The starting design is a 69-residue minibinder set against a helix and a neighboring strand of its target, a pyruvate/ketoisovalerate oxidoreductase catalytic domain-containing protein from Bacillota. All structures and binding outcomes here are computational predictions, not measured results.

Target: MKYKWQLILSGVGGQGLIACGGLIAEAAILYESKYATLSSSYGVETRGTFTKSDVIISNKEIYYPEVMKEDIVLSLAQVAYDRYVSKVDSDACLVYDNSLIAEPKESKAKQYGFPFTDLARELGNTTVANVIALGTIIKLTGILTEESLLNAIEDAYKEKPKVMELNIKAFKKGVEIAQ

Starting binder: MPVKKDVIVRRPDKDTDDEEFEKLVEKIKSGKLKKKKLAKGRKLEVRNEEQLDEVVKVFKENGYLVAVL

Predicted structure:
């Protein structure tokens, strides 16, 4: 069984990549007793420019907080997709938003396109596309349990019931579409 | 250079004891720490790399799981 997962959550500024990485890290340590790190470029998350968050989850101590070899890459914008599609190795999983990225390119990695932004719009707010994607990633990979992520979402939004409800719906939609 | 990060600490095998946690926080010499109680652990705000390293070391040496956010 794989003991360490190295994830890149990529897109552009304003897409909630830090918040999404926080949900993963919190779920890992609080509800699955795993080590976790989130590393992101503070102060470089400007609107419309490439940005990423590095998330590492491990059953063993983590000594270097940045992703060295991608296991999972999420790309929520064209600039992010273009950066990773030819970089990732054959054992990586590349998940992308196919409502924003029209033309998939060749990759050594297995690619999964889902209309995250379109689905978020149907739920009432495109800002939850990241959480839909999170549900999809969890279902595809089994990196963490659905219950652990739902608990983390509840913790994160317990003071904002409407926001919590929307994010829970978004997460569950992501799980549903991943099968 | 200031680094704003959160550290979550948790005991893997039992509930976090408030007195034990506070004693460990008192060992942190690199400055005051903002603390938040979580359902299964505690969150500490660290302001620089020295404080981060110290918090991580103190809690890991005392059997806590550590996540750096």
């Amino acid at each position: 069984m794989k003991y360490k997962w190295q994830l890149i959550l990529s897109g552009v500024g304003g897409q909630g990549l830090i918040a999404c990485g926080g949900l993963i890290a919190e779920a890992a340590i609080l509800y699955e007793s795993k080590y976790a790190t989130l590393s992101s470029s503070y102060g470089v998350e400007t609107r419309g420019t490439f940005t990423k968050s590095d998330v590492i989850i491990s059953n063993k101590e983590i000594y270097y907080p940045e992703v060295m070899k991608e296991d999972i890459v999420l790309s929520l914008a064209q600039v992010a997709y273009d950066r990773y599609v030819s970089k990732v190795d054959s054992d990586a999983c590349l998940v992308y938003d196919n409502s924003l990225i029209a033309e998939p390119k060749e990759s050594k990695a297995k690619q999964y396109g889902f209309p995250f932004t379109d689905l978020a719009r149907e739920l009432g707010n495109t800002t939850v596309a990241n959480v839909i994607a999170l549900g999809t990633i969890i279902k595809l990979t089994g990196i963490l349990t659905e219950e652990s992520l739902l608990n983390a979402i509840e913790d994160a939004y317990k003071e904002k019931p409407k926001v919590m409800e929307l994010n829970i719906k978004a997460f569950k939609k992501g799980v549903e579409i991943a099968q | 250079m200031p680094v704003k990060k959160d550290v979550i600490v948790r005991r893997p095998d039992k509930d976090t004891d408030d007195e034990e946690f506070e004693k460990l926080v008192e060992k942190i010499k690199s400055g005051k720490l903002k603390k938040k109680k979580l359902a299964k652990g505690r969150k500490l705000e660290v302001r620089n790399e020295e404080q981060l390293d110290e918090v991580v070391k103190v809690f890991k040496e005392n059997g806590y799981l550590v996540a750096v956010l």

The binder's fourth strand pairs with the target strand through backbone hydrogen bonds from Val68 to target Ala36 and Leu38. Binder Ile8, Leu65 and Ala67 surround Ile29 of the target helix, while binder Ile8, Leu38 and Lys40 meet target Leu30. Binder Arg10 hydrogen-bonds to the backbone near the helix's end, and binder Lys43 forms a salt bridge with target Glu26.

Each trial changes the parent, meaning the best binder so far.

## Trial 1: Positions 65 and 69

Alanine in place of Leu65, with valine in place of Leu69, is strongly disfavored by the calculation. In the parent, Leu65 rests on target Ile29, Ser33 and Tyr35, and the terminal Leu69 on target Ala25, Glu26 and Leu38. The variant cannot be placed reliably, perhaps because shortening both side chains removes too much nonpolar surface.

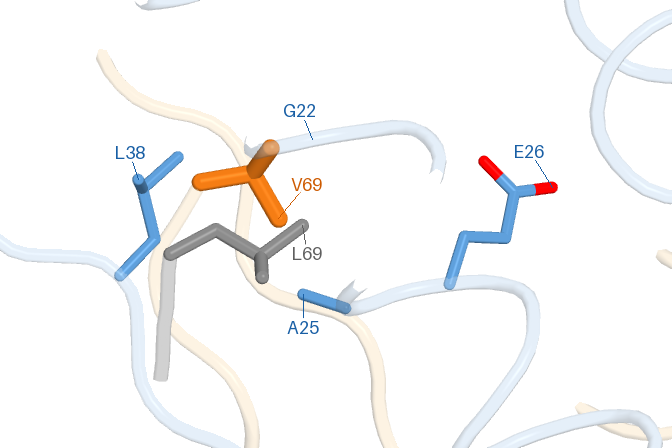
Valine in place of Leu69, with the old side chain gray, the new one orange, and target Gly22, Ala25, Glu26 and Leu38 blue. Here and below, any dashes link polar atoms that lie close in one sampled model; only those that persist from model to model count as bonds in the text.

## Trial 2: Position 67

Leucine in place of Ala67 is predicted to boost binding and is carried forward. From the fourth strand, alanine reaches target Ile29 and Ala36; leucine adds target Ala25, Glu26 and Thr37. Better filling of the space between helix and strand apparently outweighs losses elsewhere, including binder Lys43's salt bridge.

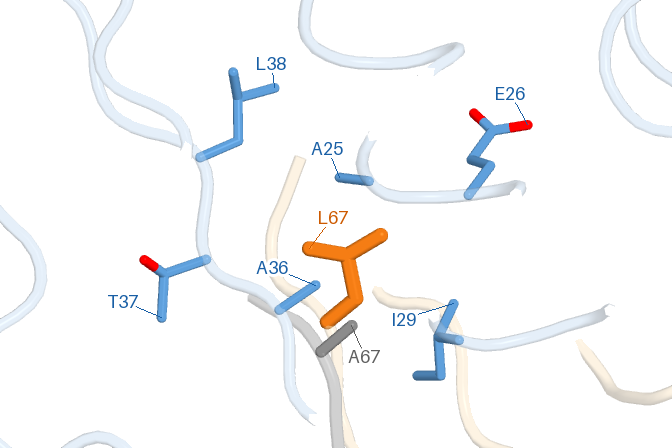
Leucine in place of Ala67, among target Ala25, Glu26, Ile29, Ala36 and Thr37.

## Trial 3: Positions 67 and 69

With alanine in place of Leu67 and phenylalanine in place of Leu69, predicted binding diminishes sharply. No dependable pose emerges. Alanine presumably surrenders the packing just gained, and the ring may fit poorly beside target Glu26, which Leu69 touches.

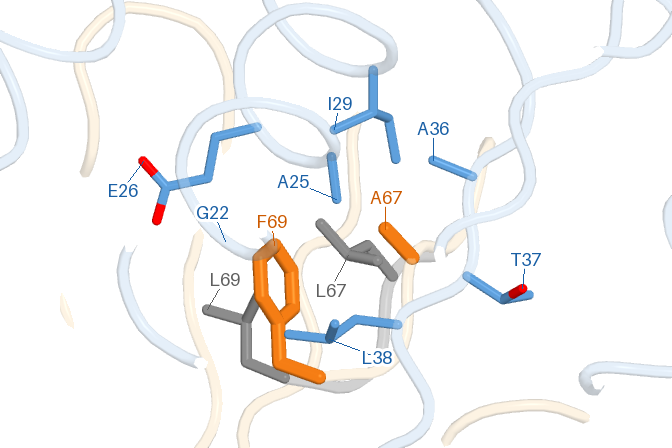
Alanine in place of Leu67 and phenylalanine in place of Leu69, near target Ala25, Glu26, Ile29 and Leu38.

## Trial 4: Positions 8 and 39

Valine in place of Ile8 and glycine in place of Ala39 are together favored by the calculation, and both are kept. On the first strand, isoleucine meets target Glu26, Ile29 and Leu30, whereas valine here retains only the last. The loop glycine grazes target Tyr31, as alanine does, and also target Asp155, which binder Leu38 now contacts. The smaller residues may let their neighbors settle, but their contributions cannot be separated.

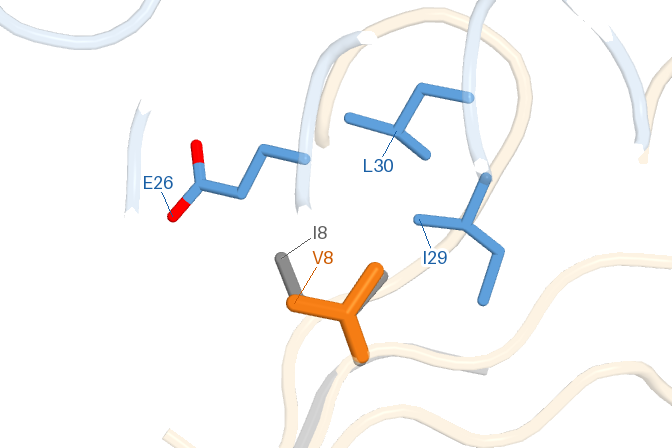
Valine in place of Ile8, beside target Glu26, Ile29 and Leu30.

## Trial 5: Positions 13 and 65

Leucine in place of Asp13, with phenylalanine in place of Leu65, is predicted to diminish binding greatly. The parent's Asp13 makes a backbone hydrogen bond from its loop to target Ser33, a residue Leu65 also touches. The variant's placement is uncertain, and either change could be disturbing this edge of the site.

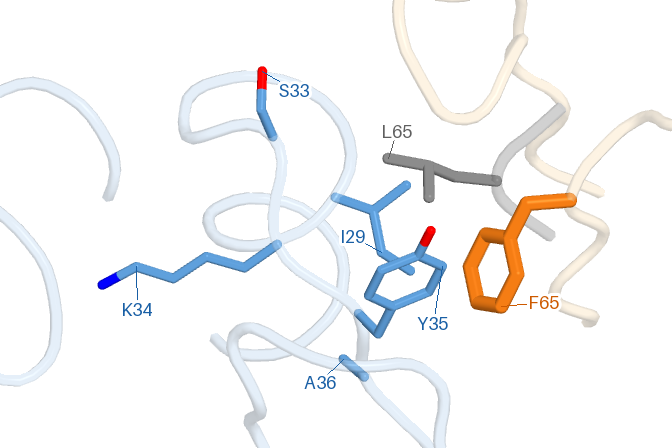
Phenylalanine in place of Leu65, near target Ile29, Ser33 and Tyr35.

## Trial 6: Positions 38 and 40

Phenylalanine goes in place of Leu38 and isoleucine in place of Lys40, and the calculation heavily disfavors the pair. Binder Leu38, on the second strand, lies against target Leu30 and Asp155, and the loop residue Lys40 against target Tyr31. A ring and a branched side chain may crowd this spot, though there is no trustworthy pose to show it.

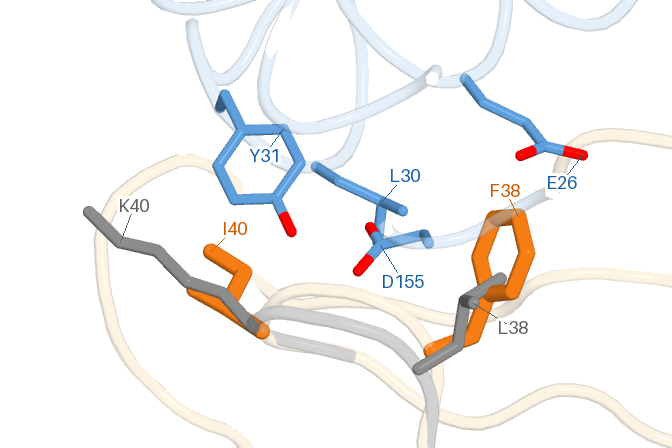
Phenylalanine in place of Leu38 and isoleucine in place of Lys40, overlaid on the parent's pose near target Leu30, Tyr31 and Asp155.

## Trial 7: Positions 65 and 67

Proline in place of Leu65 and alanine in place of Leu67 greatly diminish predicted binding. Both leucines cover target Ile29, and without them the model finds no convincing arrangement. Proline, lacking a backbone NH, may also distort the fourth strand.

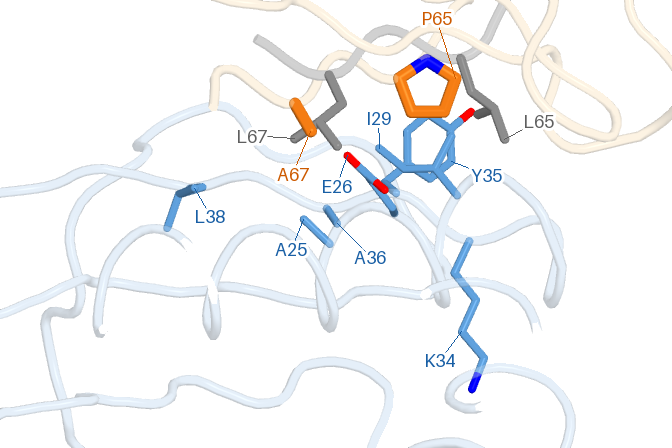
Proline in place of Leu65 and alanine in place of Leu67, near target Ile29, Tyr35 and Ala36.

## Trial 8: Positions 40 and 69

Asparagine in place of Lys40, with lysine in place of Leu69, is strongly disfavored by the calculation. Asparagine keeps the contact with target Tyr31 and adds a hydrogen bond to target Leu30's backbone. Lysine stays against target Glu26 and adds a salt bridge. These apparent gains do not explain the result, although stripping water from polar groups can cost more than their new bonds repay.

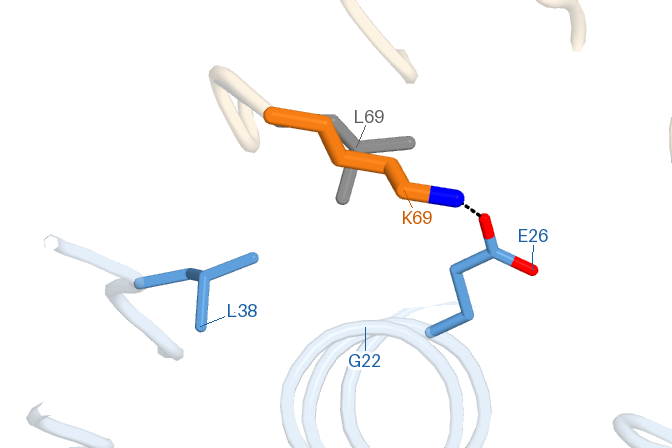
Lysine in place of Leu69, near target Gly22, Glu26 and Leu38.

## Trial 9: Positions 41 and 65

With methionine in place of Gly41 and phenylalanine in place of Leu65, binding is predicted to diminish steeply. Gly41, on the third strand, only brushes target Leu30, and the variant has no reliable pose. Methionine might clash or strain a backbone shape suited to glycine, but the phenylalanine could also contribute.

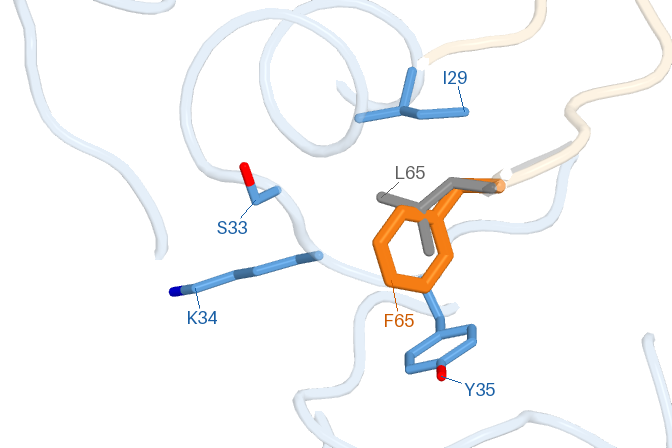
Phenylalanine in place of Leu65, overlaid on the parent's pose beside target Ile29, Ser33, Lys34 and Tyr35.

## Trial 10: Positions 42 and 65

Tyrosine in place of Arg42, with phenylalanine in place of Leu65, is predicted to boost binding, and this variant becomes the parent. The binder shifts on the target. Phe65 keeps target Ile29 and Tyr35 but leaves target Ser33, while Tyr42 skims target Leu30 where arginine has no steady contact. Binder Arg10 trades its hydrogen bonds with target Leu30's backbone and Ser33 for bonds to the backbone of target Ser33 and Lys34. Given trials 5 and 9, the value of Phe65 seems to depend on the accompanying change.

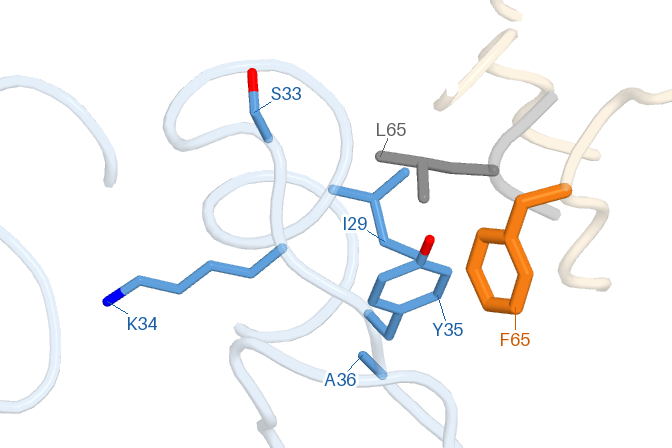
Phenylalanine in place of Leu65, with target Ile29, Ser33, Lys34, Tyr35 and Ala36.

## Trial 11: Position 10

Leucine in place of Arg10 is heavily disfavored by the calculation. From the first strand, arginine hydrogen-bonds to the backbone of target Ile29, Ser33 and Lys34. Carbonyls at a helix's end often need donors, and leucine's side chain offers none, which probably explains why no clear pose remains.

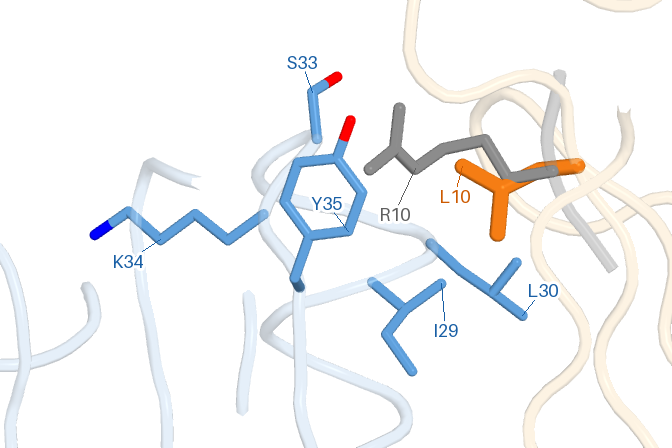
Leucine in place of Arg10, overlaid on the parent's pose near target Ile29, Ser33 and Lys34.

## Trial 12: Positions 8 and 43

Isoleucine in place of Val8 and glutamate in place of Lys43 are predicted to diminish binding severely. In this parent, Val8 contacts target Ile29 and Leu30, and the third strand's Lys43 forms salt bridges with target Glu26 and Asp155. The variant cannot be positioned with confidence. Repulsion among the carboxylates is a likely cause, though the charge reversal is not tested alone.

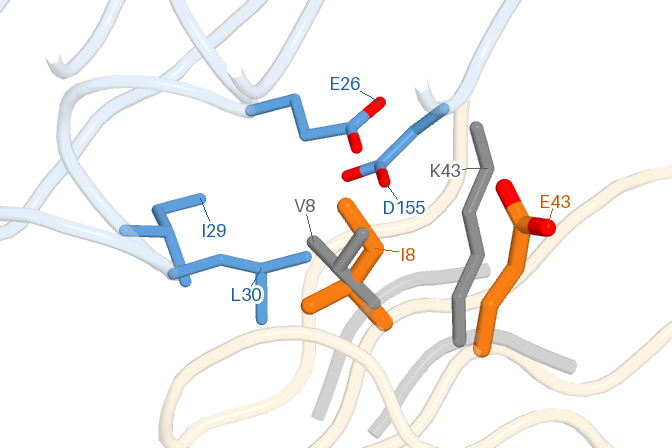
Isoleucine in place of Val8 and glutamate in place of Lys43, near target Glu26, Ile29, Leu30 and Asp155.

## Trial 13: Position 42

Glutamate in place of Tyr42 sharply diminishes predicted binding. Either residue merely grazes target Leu30, so direct contact explains little. Elsewhere, binder Arg10 loses its bond to target Ser33's backbone, and binder Leu67 loses contact with target Leu38. An added negative charge may be unwelcome near the target's acidic residues.

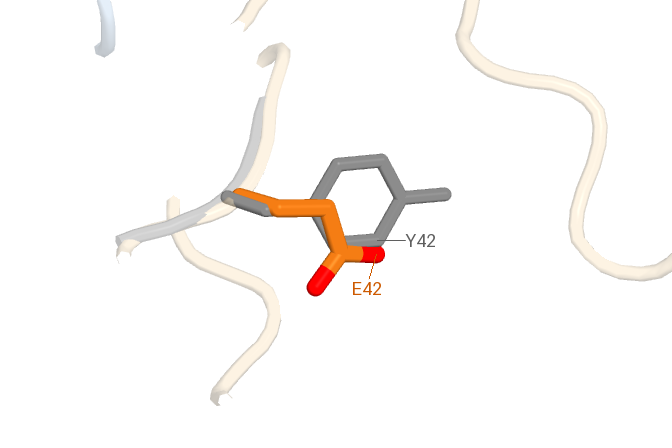
Glutamate in place of Tyr42, with no target residue close enough to draw.

## Trial 14: Positions 8 and 65

Isoleucine in place of Val8 and leucine in place of Phe65, both returns to starting residues, are disfavored by the calculation. They regain contacts with target Glu26 and Ser33, respectively, but the binder shifts and its Arg10 reverts to the earlier hydrogen bonds. Tyr42 is still present, which suggests that it does not secure the newer pose by itself.

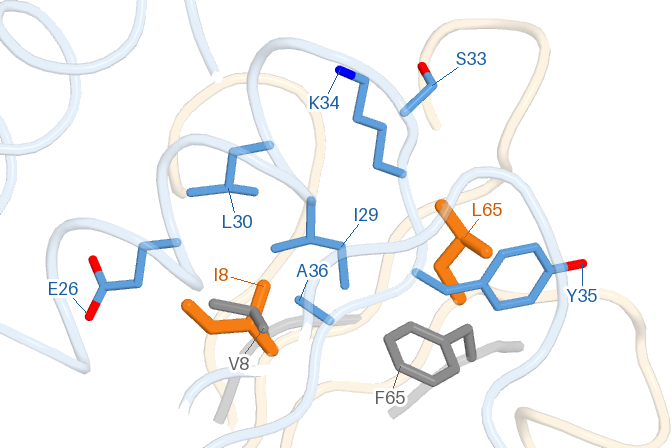
Isoleucine in place of Val8 and leucine in place of Phe65, near target Glu26, Ile29, Leu30, Ser33 and Tyr35.

## Trial 15: Positions 10 and 65

Asparagine in place of Arg10, with tryptophan in place of Phe65, leaves predicted binding about level, and the parent stays. Asparagine hydrogen-bonds to target Ile29's backbone and to target Ser33, but misses target Lys34. Tryptophan keeps phenylalanine's partners, extends to target Ala36, Glu61 and Ile62, and hydrogen-bonds to that alanine's backbone. Its broader reach may offset the loss of arginine.

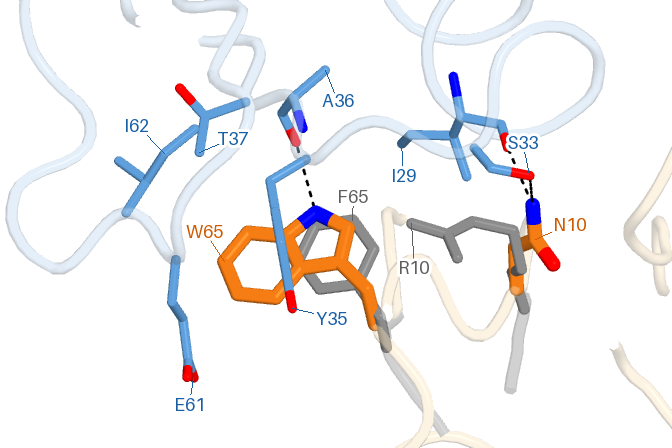
Asparagine in place of Arg10 and tryptophan in place of Phe65, near target Ile29, Ser33, Tyr35, Ala36, Glu61 and Ile62.

## What the predictions favor

The best design is that of trial 10, strongly favored over the start by the calculation. Its changed residues are Val8, Gly39, Tyr42, Phe65 and Leu67.

Final binder: MPVKKDVVVRRPDKDTDDEEFEKLVEKIKSGKLKKKKLGKGYKLEVRNEEQLDEVVKVFKENGYFVLVL

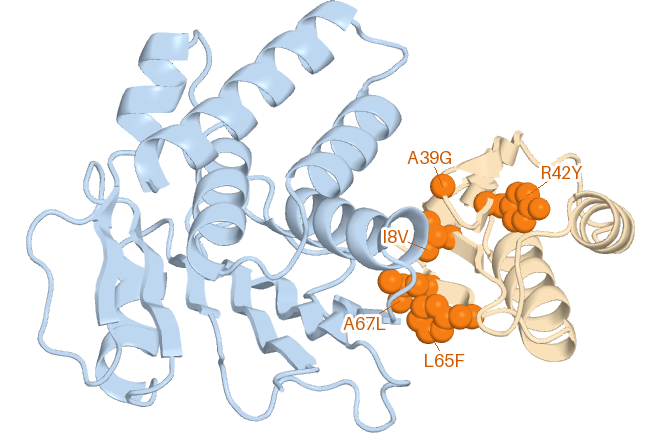
The final complex, with the target pale blue, the binder pale orange, and side chains that differ from the start as orange spheres.

The predictions favor nonpolar cover for target Ile29, Leu30 and the adjacent strand. On the binder, this means leucine at 67, the only gain traced to a single change, and a large hydrophobic residue at 65, where an aromatic ring is accepted only in some combinations. Val8 and Leu38 complete the cover, though neither position is tested alone.

Around that patch, the predictions favor a hydrogen-bond donor at binder position 10, either arginine or, alongside Trp65, asparagine. They also favor lysine at 43 facing target Glu26 and Asp155, the latter also paired with binder Lys36.

They argue against leucine at 10 and glutamate at 42. On the weaker evidence of paired changes, they also disfavor glutamate at 43, alanine or proline at 65, added hydrophobic bulk at 38, 40 and 41, and replacing Leu69.